# Replacements in a nanobody directed at UPF0237 protein BWY41_01679

The target is UPF0237 protein BWY41_01679, or possibly one domain of it.

Target sequence: MSINDIASSNFAEEQPAEQQDKVVITVVGKDRVGIIAAVTSLLAENQVNIEDITQKILNEYFTMILIGDLSHCAISLADLKKHLIQKGEEIGVQIFLQHTSVFQAMHRI

Starting nanobody (VHH), numbered sequentially along the chain: QLQLVESGGGLVQAGGSMRLSCAASRNVFHYEMGWHRQAPGKQRELVAKILVNITDYADSVKGRFTISRDNTKNTVYLQMNSLKVEDTAVYYCAASENLRSPDYWGQGTQVTVSS

Predicted starting complex, target first:
Amino acid sequence: MSINDIASSNFAEEQPAEQQDKVVITVVGKDRVGIIAAVTSLLAENQVNIEDITQKILNEYFTMILIGDLSHCAISLADLKKHLIQKGEEIGVQIFLQHTSVFQAMHRI
Amino acid sequence: QLQLVESGGGLVQAGGSMRLSCAASRNVFHYEMGWHRQAPGKQRELVAKILVNITDYADSVKGRFTISRDNTKNTVYLQMNSLKVEDTAVYYCAASENLRSPDYWGQGTQVTVSS
Repeated sequence: MSINDIASSNFAEEQPAEQQDKVVITVVGKDRVGIIAAVTSLLAENQVNIEDITQKILNEYFTMILIGDLSHCAISLADLKKHLIQKGEEIGVQIFLQHTSVFQAMHRI
Repeated sequence: QLQLVESGGGLVQAGGSMRLSCAASRNVFHYEMGWHRQAPGKQRELVAKILVNITDYADSVKGRFTISRDNTKNTVYLQMNSLKVEDTAVYYCAASENLRSPDYWGQGTQVTVSS
């Protein structure tokens, strides 16, 4: 299964009321020491605020789910995704990025 | 609100196979998805769970049951092989966003294994 290119782009006309542009980042791998620091440092460097973080070990694999706020992020989602995937390759984990619903109905008026 | 709908249950002979499906009303990629079951007079128990591509199983079903997912369809499956009468139960799909306990449950589908 390839989920590296999960592209979920929705218009907000019928979406729940989301006030900010958000991303869900999923990190999966072994050896979680240093993984959190590497990922969160990259997010901080790009002004992505972490609104929620949840982690779990399942069957000896570390999984971490971060919800990030892109409101102040100066780089594109595509560039952020590229940086995160490259970081995952450097540290031996898989990193997945899902763009949440974008509240666009108000922006088209 | 996430909604989960199970299907695929029914009557099957011992030793047989059956596949359950759980369709989610929206993207559940980052959720921990699972199957639980409740036999008559017993407490609901975990059968299998999947987080991303990592799976785990109750000891009683290891080697016989396989959980899988199709993210393009937002659907989770439970393939049940070598069924035993003891597998008779209502099977529930569950989802957890916080990864600690299920937040969402389906209505369940009955699986009956006859000898």

All structures and effects on binding described here are computational predictions, not measurements.

(1) F29L+H30T is predicted to bind much more weakly than the starting nanobody, which remains the working design. In CDR1, F29 rests against target I3, T26, F96 and Q98, and H30 against target V24 and I65. With both rings replaced by smaller side chains, no reliable binding mode emerges. Lost packing is a likely cause, although the two replacements cannot be separated.

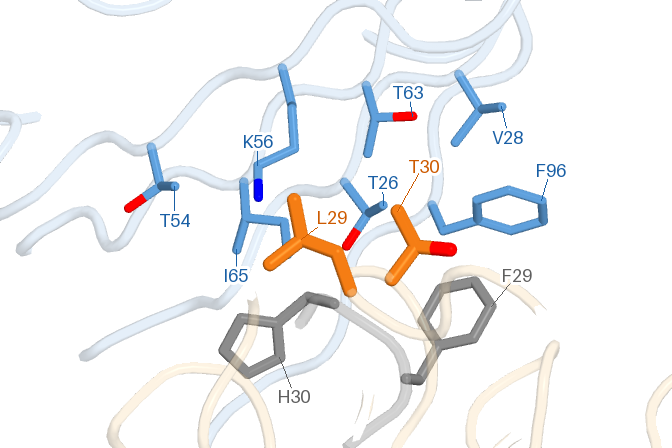
F29L+H30T near target T26, I65 and F96, with old side chains in gray, new ones in orange and target residues in blue. Only one of the repeated predictions is pictured each time, with dashes for its possible hydrogen bonds; the discussion ignores those that don't recur across predictions.

(2) N27G+L51K gives a large predicted loss and is discarded. N27 in CDR1 hydrogen-bonds to target Q98, and L51 in CDR2 lies against target T63. The mutant's placement is uncertain, but glycine cannot make a side-chain hydrogen bond, and lysine would bring a charge into a packing contact. Either could be responsible.

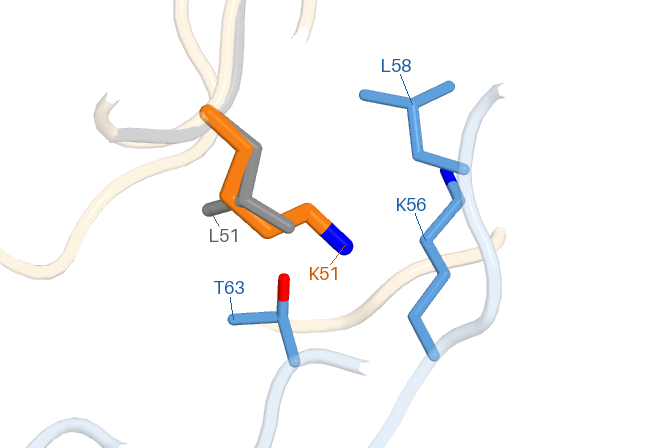
L51K overlaid on the earlier design's pose, with target K56, L58 and T63.

(3) K49Y is expected to reduce affinity sharply and is not kept. K49 in CDR2 touches target L58 and sits close to the like charge of target K56. Tyrosine would remove that repulsion, yet the mutant cannot be placed with confidence. The site may suit a slender, flexible side chain better than a rigid ring.

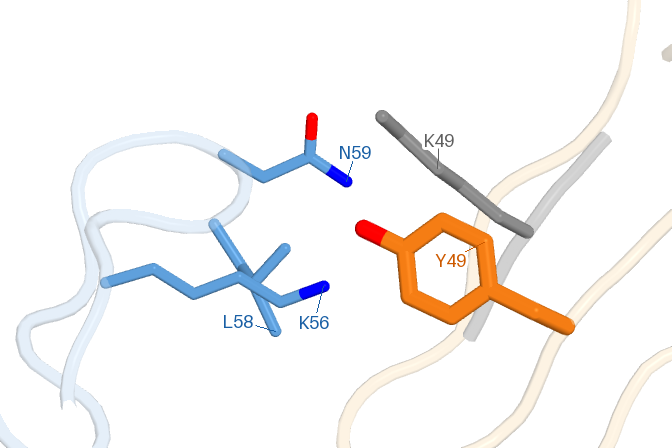
K49Y with target K56, L58 and N59.

(4) For V52L+N53D, predicted affinity is far lower, and the working design is unchanged. In CDR2, V52 meets the hydrophobic target residues V28 and F96, while N53 only grazes target Q94. The mutant has no dependable pose, so it is unclear whether the longer leucine or the added negative charge is the obstacle.

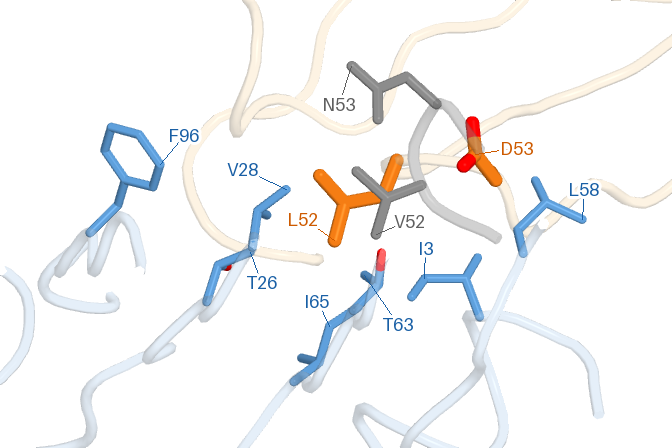
V52L+N53D with target T26, V28 and F96 among the surrounding residues.

(5) E97L+S101D is predicted to bind more tightly and becomes the working design. Neither CDR3 position holds a steady target contact before or after the change, but the nanobody shifts on the target. Its H30 gains a hydrogen bond to target T26 and packing against target F96 and Q98, while leaving target I65. Binder F29 parts from target T26, and binder I54 from target V28. The benefit appears indirect and cannot be assigned to either replacement alone.

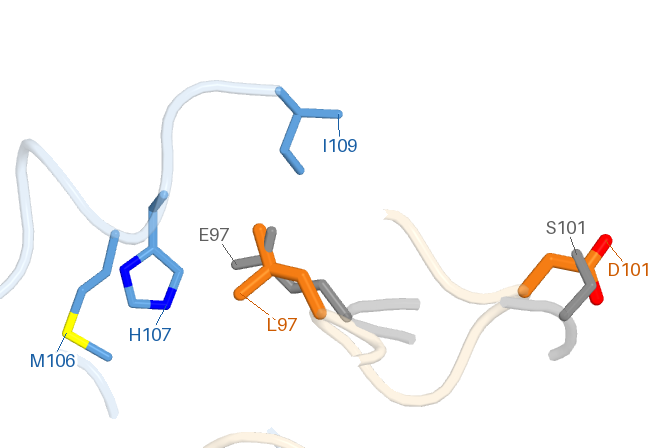
E97L+S101D with target M106, H107 and I109.

(6) N98L+L99F is predicted to be neutral and is not carried forward. In CDR3, residue 98 trades its hydrogen bond to target D52 for packing against target D52, I65 and I67, and keeps its backbone hydrogen bond to target T54. F99 covers target T54, Q55, K56, T63 and I65 as leucine does, but misses target M64. Binder L51 exchanges target V28 for I65, and binder R100 loses its hydrogen bond to target T54. These gains and losses may roughly cancel.

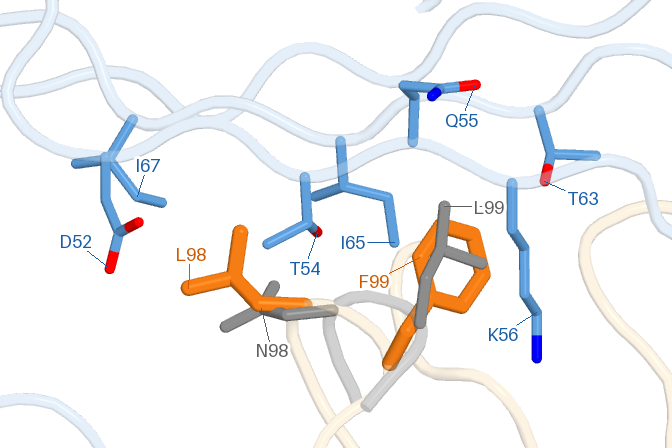
N98L+L99F with target D52, T54, K56, I65 and I67.

(7) L99F+D101E is predicted to be strongly deleterious and is dropped. F99 again misses target M64, binder L51 leaves target V28, and the hydrogen bond from binder R100 to target T54 disappears. Residue 101 has no stable target contact as either acid. The contrast with mutant 6 suggests that N98L compensates for F99 there, or that D101E carries an indirect cost here.

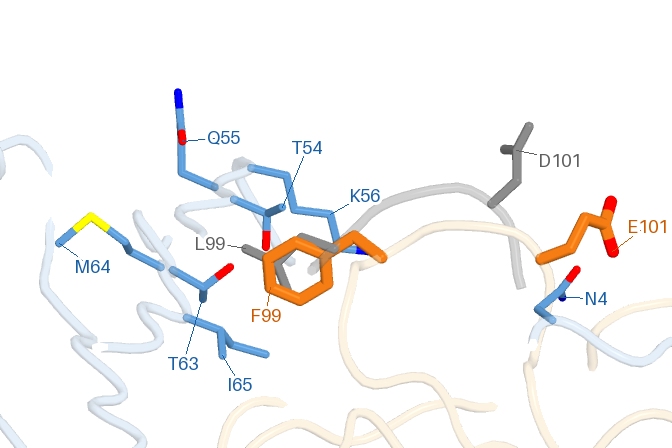
L99F+D101E with target T54, K56, M64 and I65.

(8) V28P+D103E brings a large predicted loss and is set aside. Neither binder V28 in CDR1 nor D103 in CDR3 steadily touches the target, and the mutant's pose is unresolved, so contacts do not explain the result. Proline restricts the backbone and might distort the loop carrying binder F29 and H30.

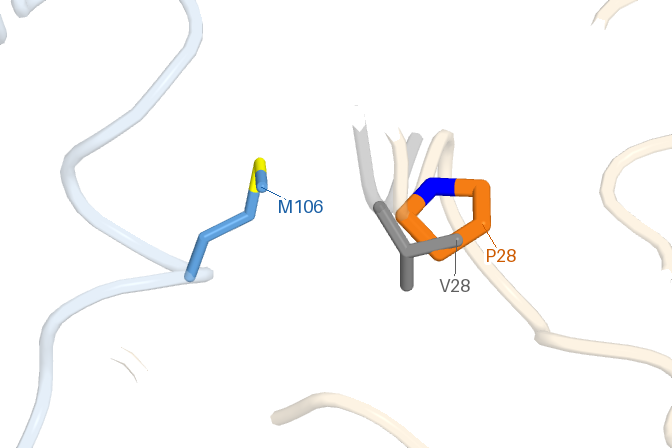
V28P superimposed on the earlier design's pose, with target M106.

(9) With H30Y+N98Y, the nanobody is predicted to bind far more weakly, and both original residues stay. H30 lies against target V24, F96, L97 and Q98 and hydrogen-bonds to target T26. N98 hydrogen-bonds to target D52 and, through the backbone, to target T54. No convincing complex emerges for the mutant. Tyrosine may be too bulky to preserve these arrangements at one or both sites.

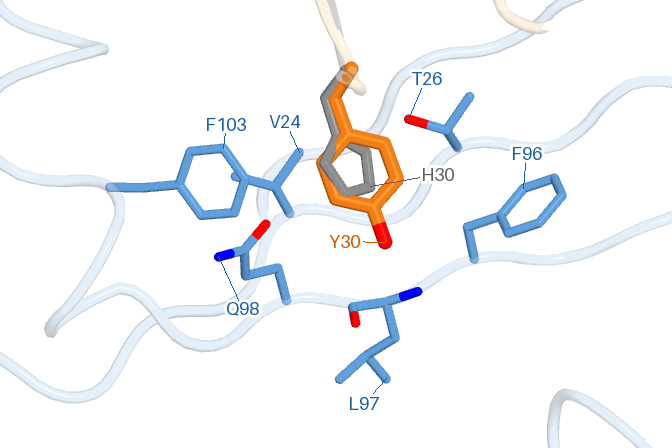
H30Y overlaid on the earlier design's pose, with target V24, T26, F96, L97 and Q98.

(10) V28D is expected to reduce affinity greatly and is not retained. Binder V28 has no persistent target contact to lose, and the mutant cannot be positioned reliably. This single replacement shows that the position matters nonetheless, perhaps because a hydrophobic side chain there supports the shape of CDR1.

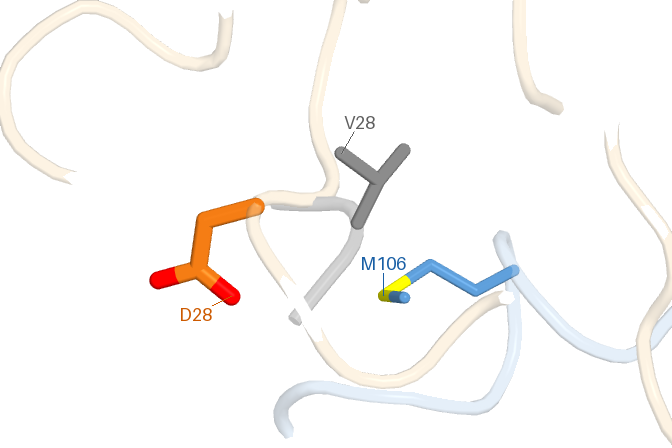
V28D placed on the earlier design's pose, with target M106.

(11) For K49I, predicted affinity is much lower, so lysine stays. Like tyrosine in mutant 3, isoleucine removes the positive charge near target K56 but leaves the binding mode uncertain. A branched side chain may fail to reproduce the way lysine lies against target L58, and any relief of repulsion seems insufficient to compensate.

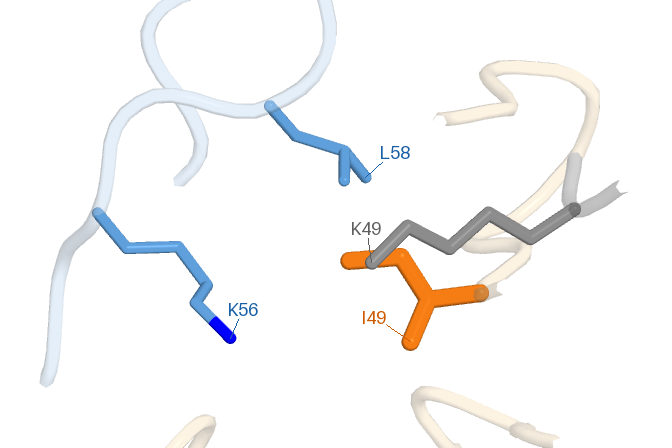
K49I with target K56 and L58.

(12) E32N+L51S is predicted to be highly deleterious and is discarded. In the working design, E32 in CDR1 forms a salt bridge with target K56, and L51 contacts target V28 and T63. Asparagine lacks the charge, serine offers little nonpolar surface, and the mutant has no well-defined pose. The pair does not reveal which change matters more.

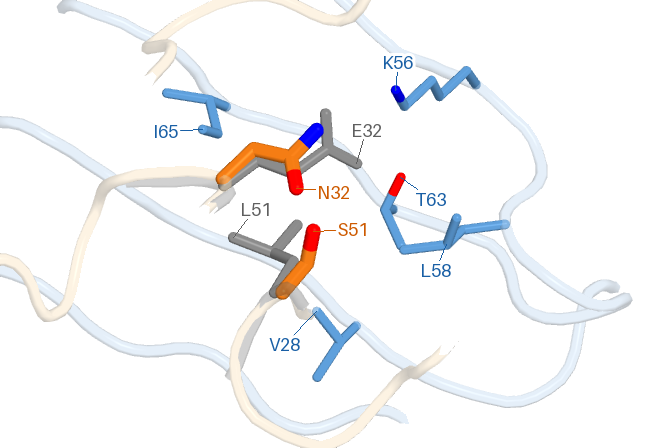
E32N+L51S overlaid on the earlier design's pose, with target V28, K56 and T63.

(13) Y31E+Y104W is predicted to bind much more weakly and is not adopted. Neither Y31 in CDR1 nor Y104 in CDR3 consistently touches the target, and the mutant's orientation is uncertain. Contacts offer no explanation, although either tyrosine could help organize the nanobody's own loops.

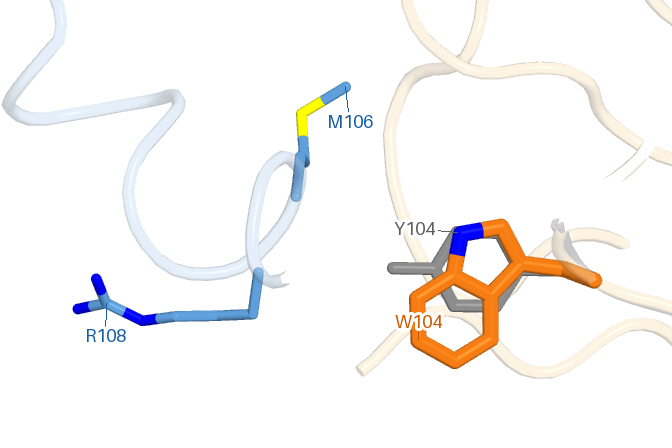
Y104W superimposed on the earlier design's pose, with target M106 and R108.

(14) R26W+V28I is expected to enhance affinity, and both CDR1 replacements enter the working design. R26 has no steady partner on the target, whereas W26 lies against target M106, a favorable kind of pairing between an aromatic ring and methionine. Binder residue 28 remains hydrophobic and without a stable target contact. The new packing is a plausible source of the gain, but R26W is not tested alone.

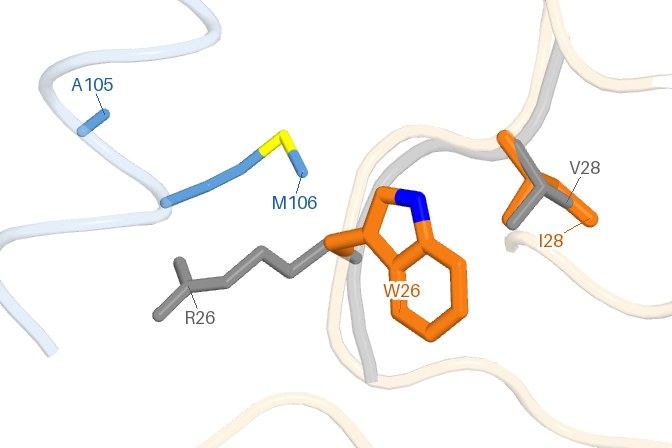
R26W+V28I with target A105 and M106.

(15) E32F produces a large predicted loss and is not kept. The salt bridge to target K56 gives way to ring packing against target L58, T63 and I65. Binder Y31 also reaches target V102, and binder L51 adds target T26 and I65. However, binder D56 loses target L58, and binder L99 loses target Q55 and M64. The bulky ring may make its contacts at the expense of its neighbors' fit.

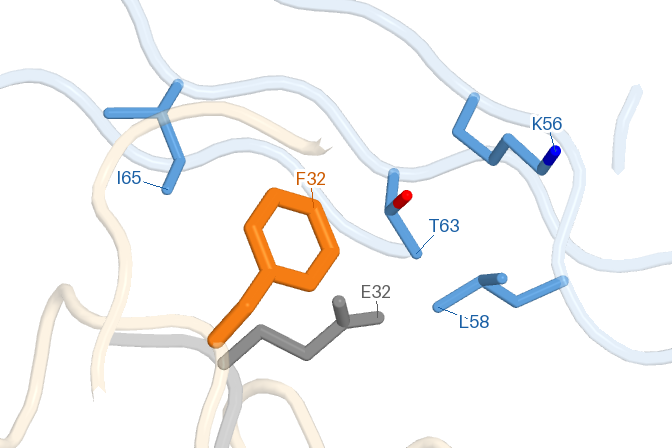
E32F with target K56, L58, T63 and I65.

(16) E32A is predicted to be beneficial and joins the working design. Alanine also gives up the salt bridge to target K56, and it only brushes target I65. Binder L51 gains target T26 and I65, binder I54 gains target T63, and binder K49 no longer sits near the like charge of target K56. A backbone hydrogen bond between binder T55 and target N59 is lost. Comparison with E32F suggests that a small residue lets CDR2 settle against the target without disturbing binder L99. The salt bridge is evidently dispensable, so its loss alone is unlikely to explain mutant 12.

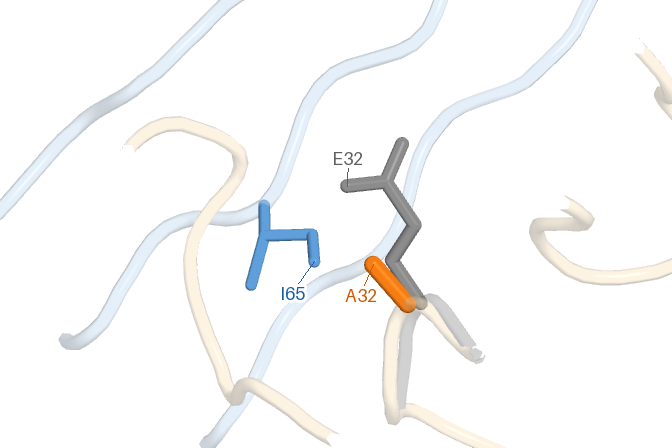
E32A with target I65, the previous binder overlaid on the new pose.

(17) For F29V+L97A, predicted affinity is far lower, and the working design stands. By this stage F29 sits among target I3, I6, A7 and F96, and binder L97 touches target V24. Both replacements shorten hydrophobic side chains, and the mutant lacks a trustworthy pose. Poorer filling of either site could account for the loss.

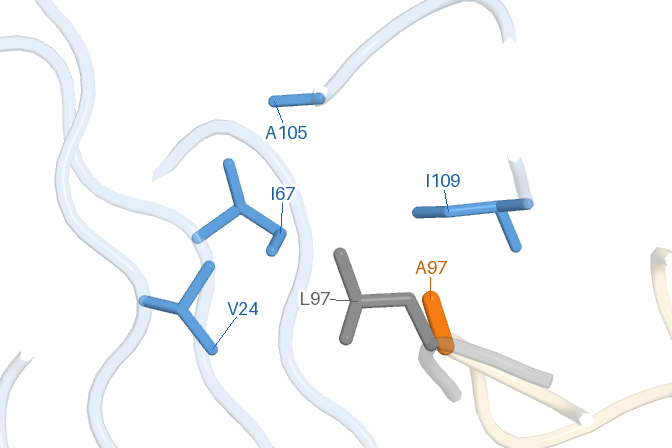
L97A placed on the earlier design's pose, with target V24, I67, A105 and I109.

(18) N27H+L51V leaves predicted affinity about the same and is not taken forward. Binder residue 27 exchanges a hydrogen bond to the backbone of target I6 for packing against target M106. V51 keeps target T63 and adds target L58, but does not reach target T26, V28 or I65. The new contacts may offset those lost, and valine preserves the nonpolar character that lysine and serine lack at this position.

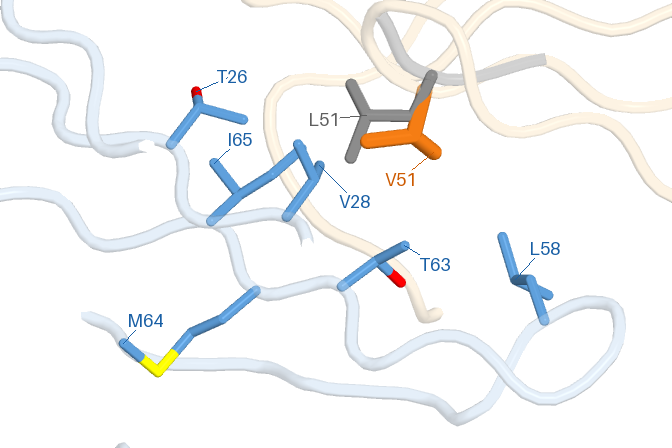
L51V with target T26, V28, L58, T63 and I65.

(19) L99S is expected to reduce affinity severely and is discarded. L99 nestles among target strand residues T54, Q55, K56, T63, M64 and I65 and makes a backbone hydrogen bond to target T54. With serine, no reliable complex is predicted. The backbone bond remains chemically possible, so the loss probably reflects the missing hydrophobic side chain.

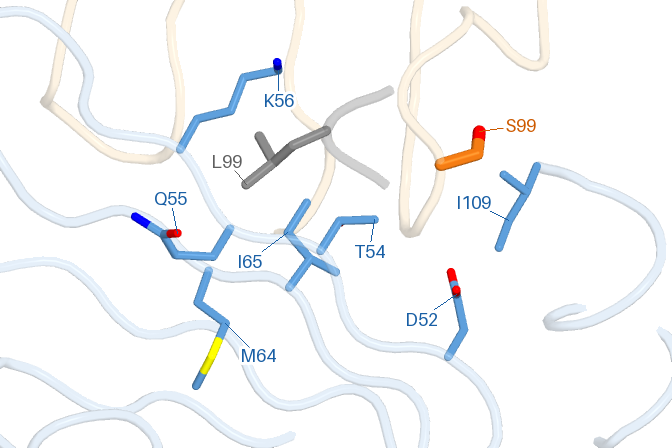
L99S overlaid on the earlier design's pose, with target T54, Q55, K56, M64 and I65.

The best design overall is mutant 16, which carries R26W+V28I+E32A+E97L+S101D. It is predicted to bind far more tightly than the starting nanobody, and its interface is modelled with confidence.

Final sequence: QLQLVESGGGLVQAGGSMRLSCAASWNIFHYAMGWHRQAPGKQRELVAKILVNITDYADSVKGRFTISRDNTKNTVYLQMNSLKVEDTAVYYCAASLNLRDPDYWGQGTQVTVSS

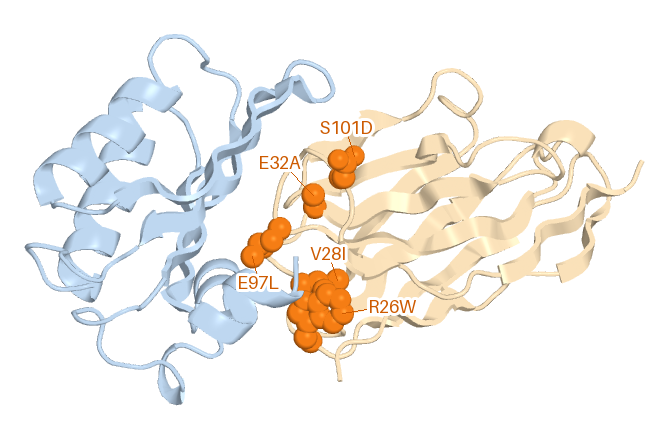
The whole final complex, with the target in pale blue, the binder in pale orange and side chains that differ from the start as orange spheres.

The predictions favor a binder that covers the target's strands with closely fitted, mostly hydrophobic side chains. In CDR3, position 99 calls for a sizeable nonpolar residue against target T54 to K56 and T63 to I65. Leucine serves well, whereas phenylalanine is tolerated in only one of its two pairings. Nearby, binder L97 covers target V24, and binder R100 forms a salt bridge with target D52. In CDR2, the aliphatic L51, V52 and I54 spread across the target surface around V28, L58, T63 and F96.

In CDR1, the favored arrangement keeps rings at positions 29 and 30, although neither is tested singly. F29 bridges the target's N-terminal helix and target F96, while H30 combines packing with hydrogen bonds to target T26 and the backbone of target A7. Position 32 does best with a small side chain, and position 49 with lysine. The pairs E97L+S101D and R26W+V28I are favored too, perhaps partly through loop shape, since binder W26, I28 and D101 are not among the final design's steady contacts.

The predictions argue against serine at binder position 99, a bulky ring at 32, tyrosine or isoleucine at 49, and aspartate at 28. Mutants that shrink F29 or make position 51 polar also fare poorly, though always alongside another replacement. Around target K56, fit appears to matter more than charge pairing: giving up a salt bridge can raise predicted affinity, and replacing a like-charged neighbor can lower it.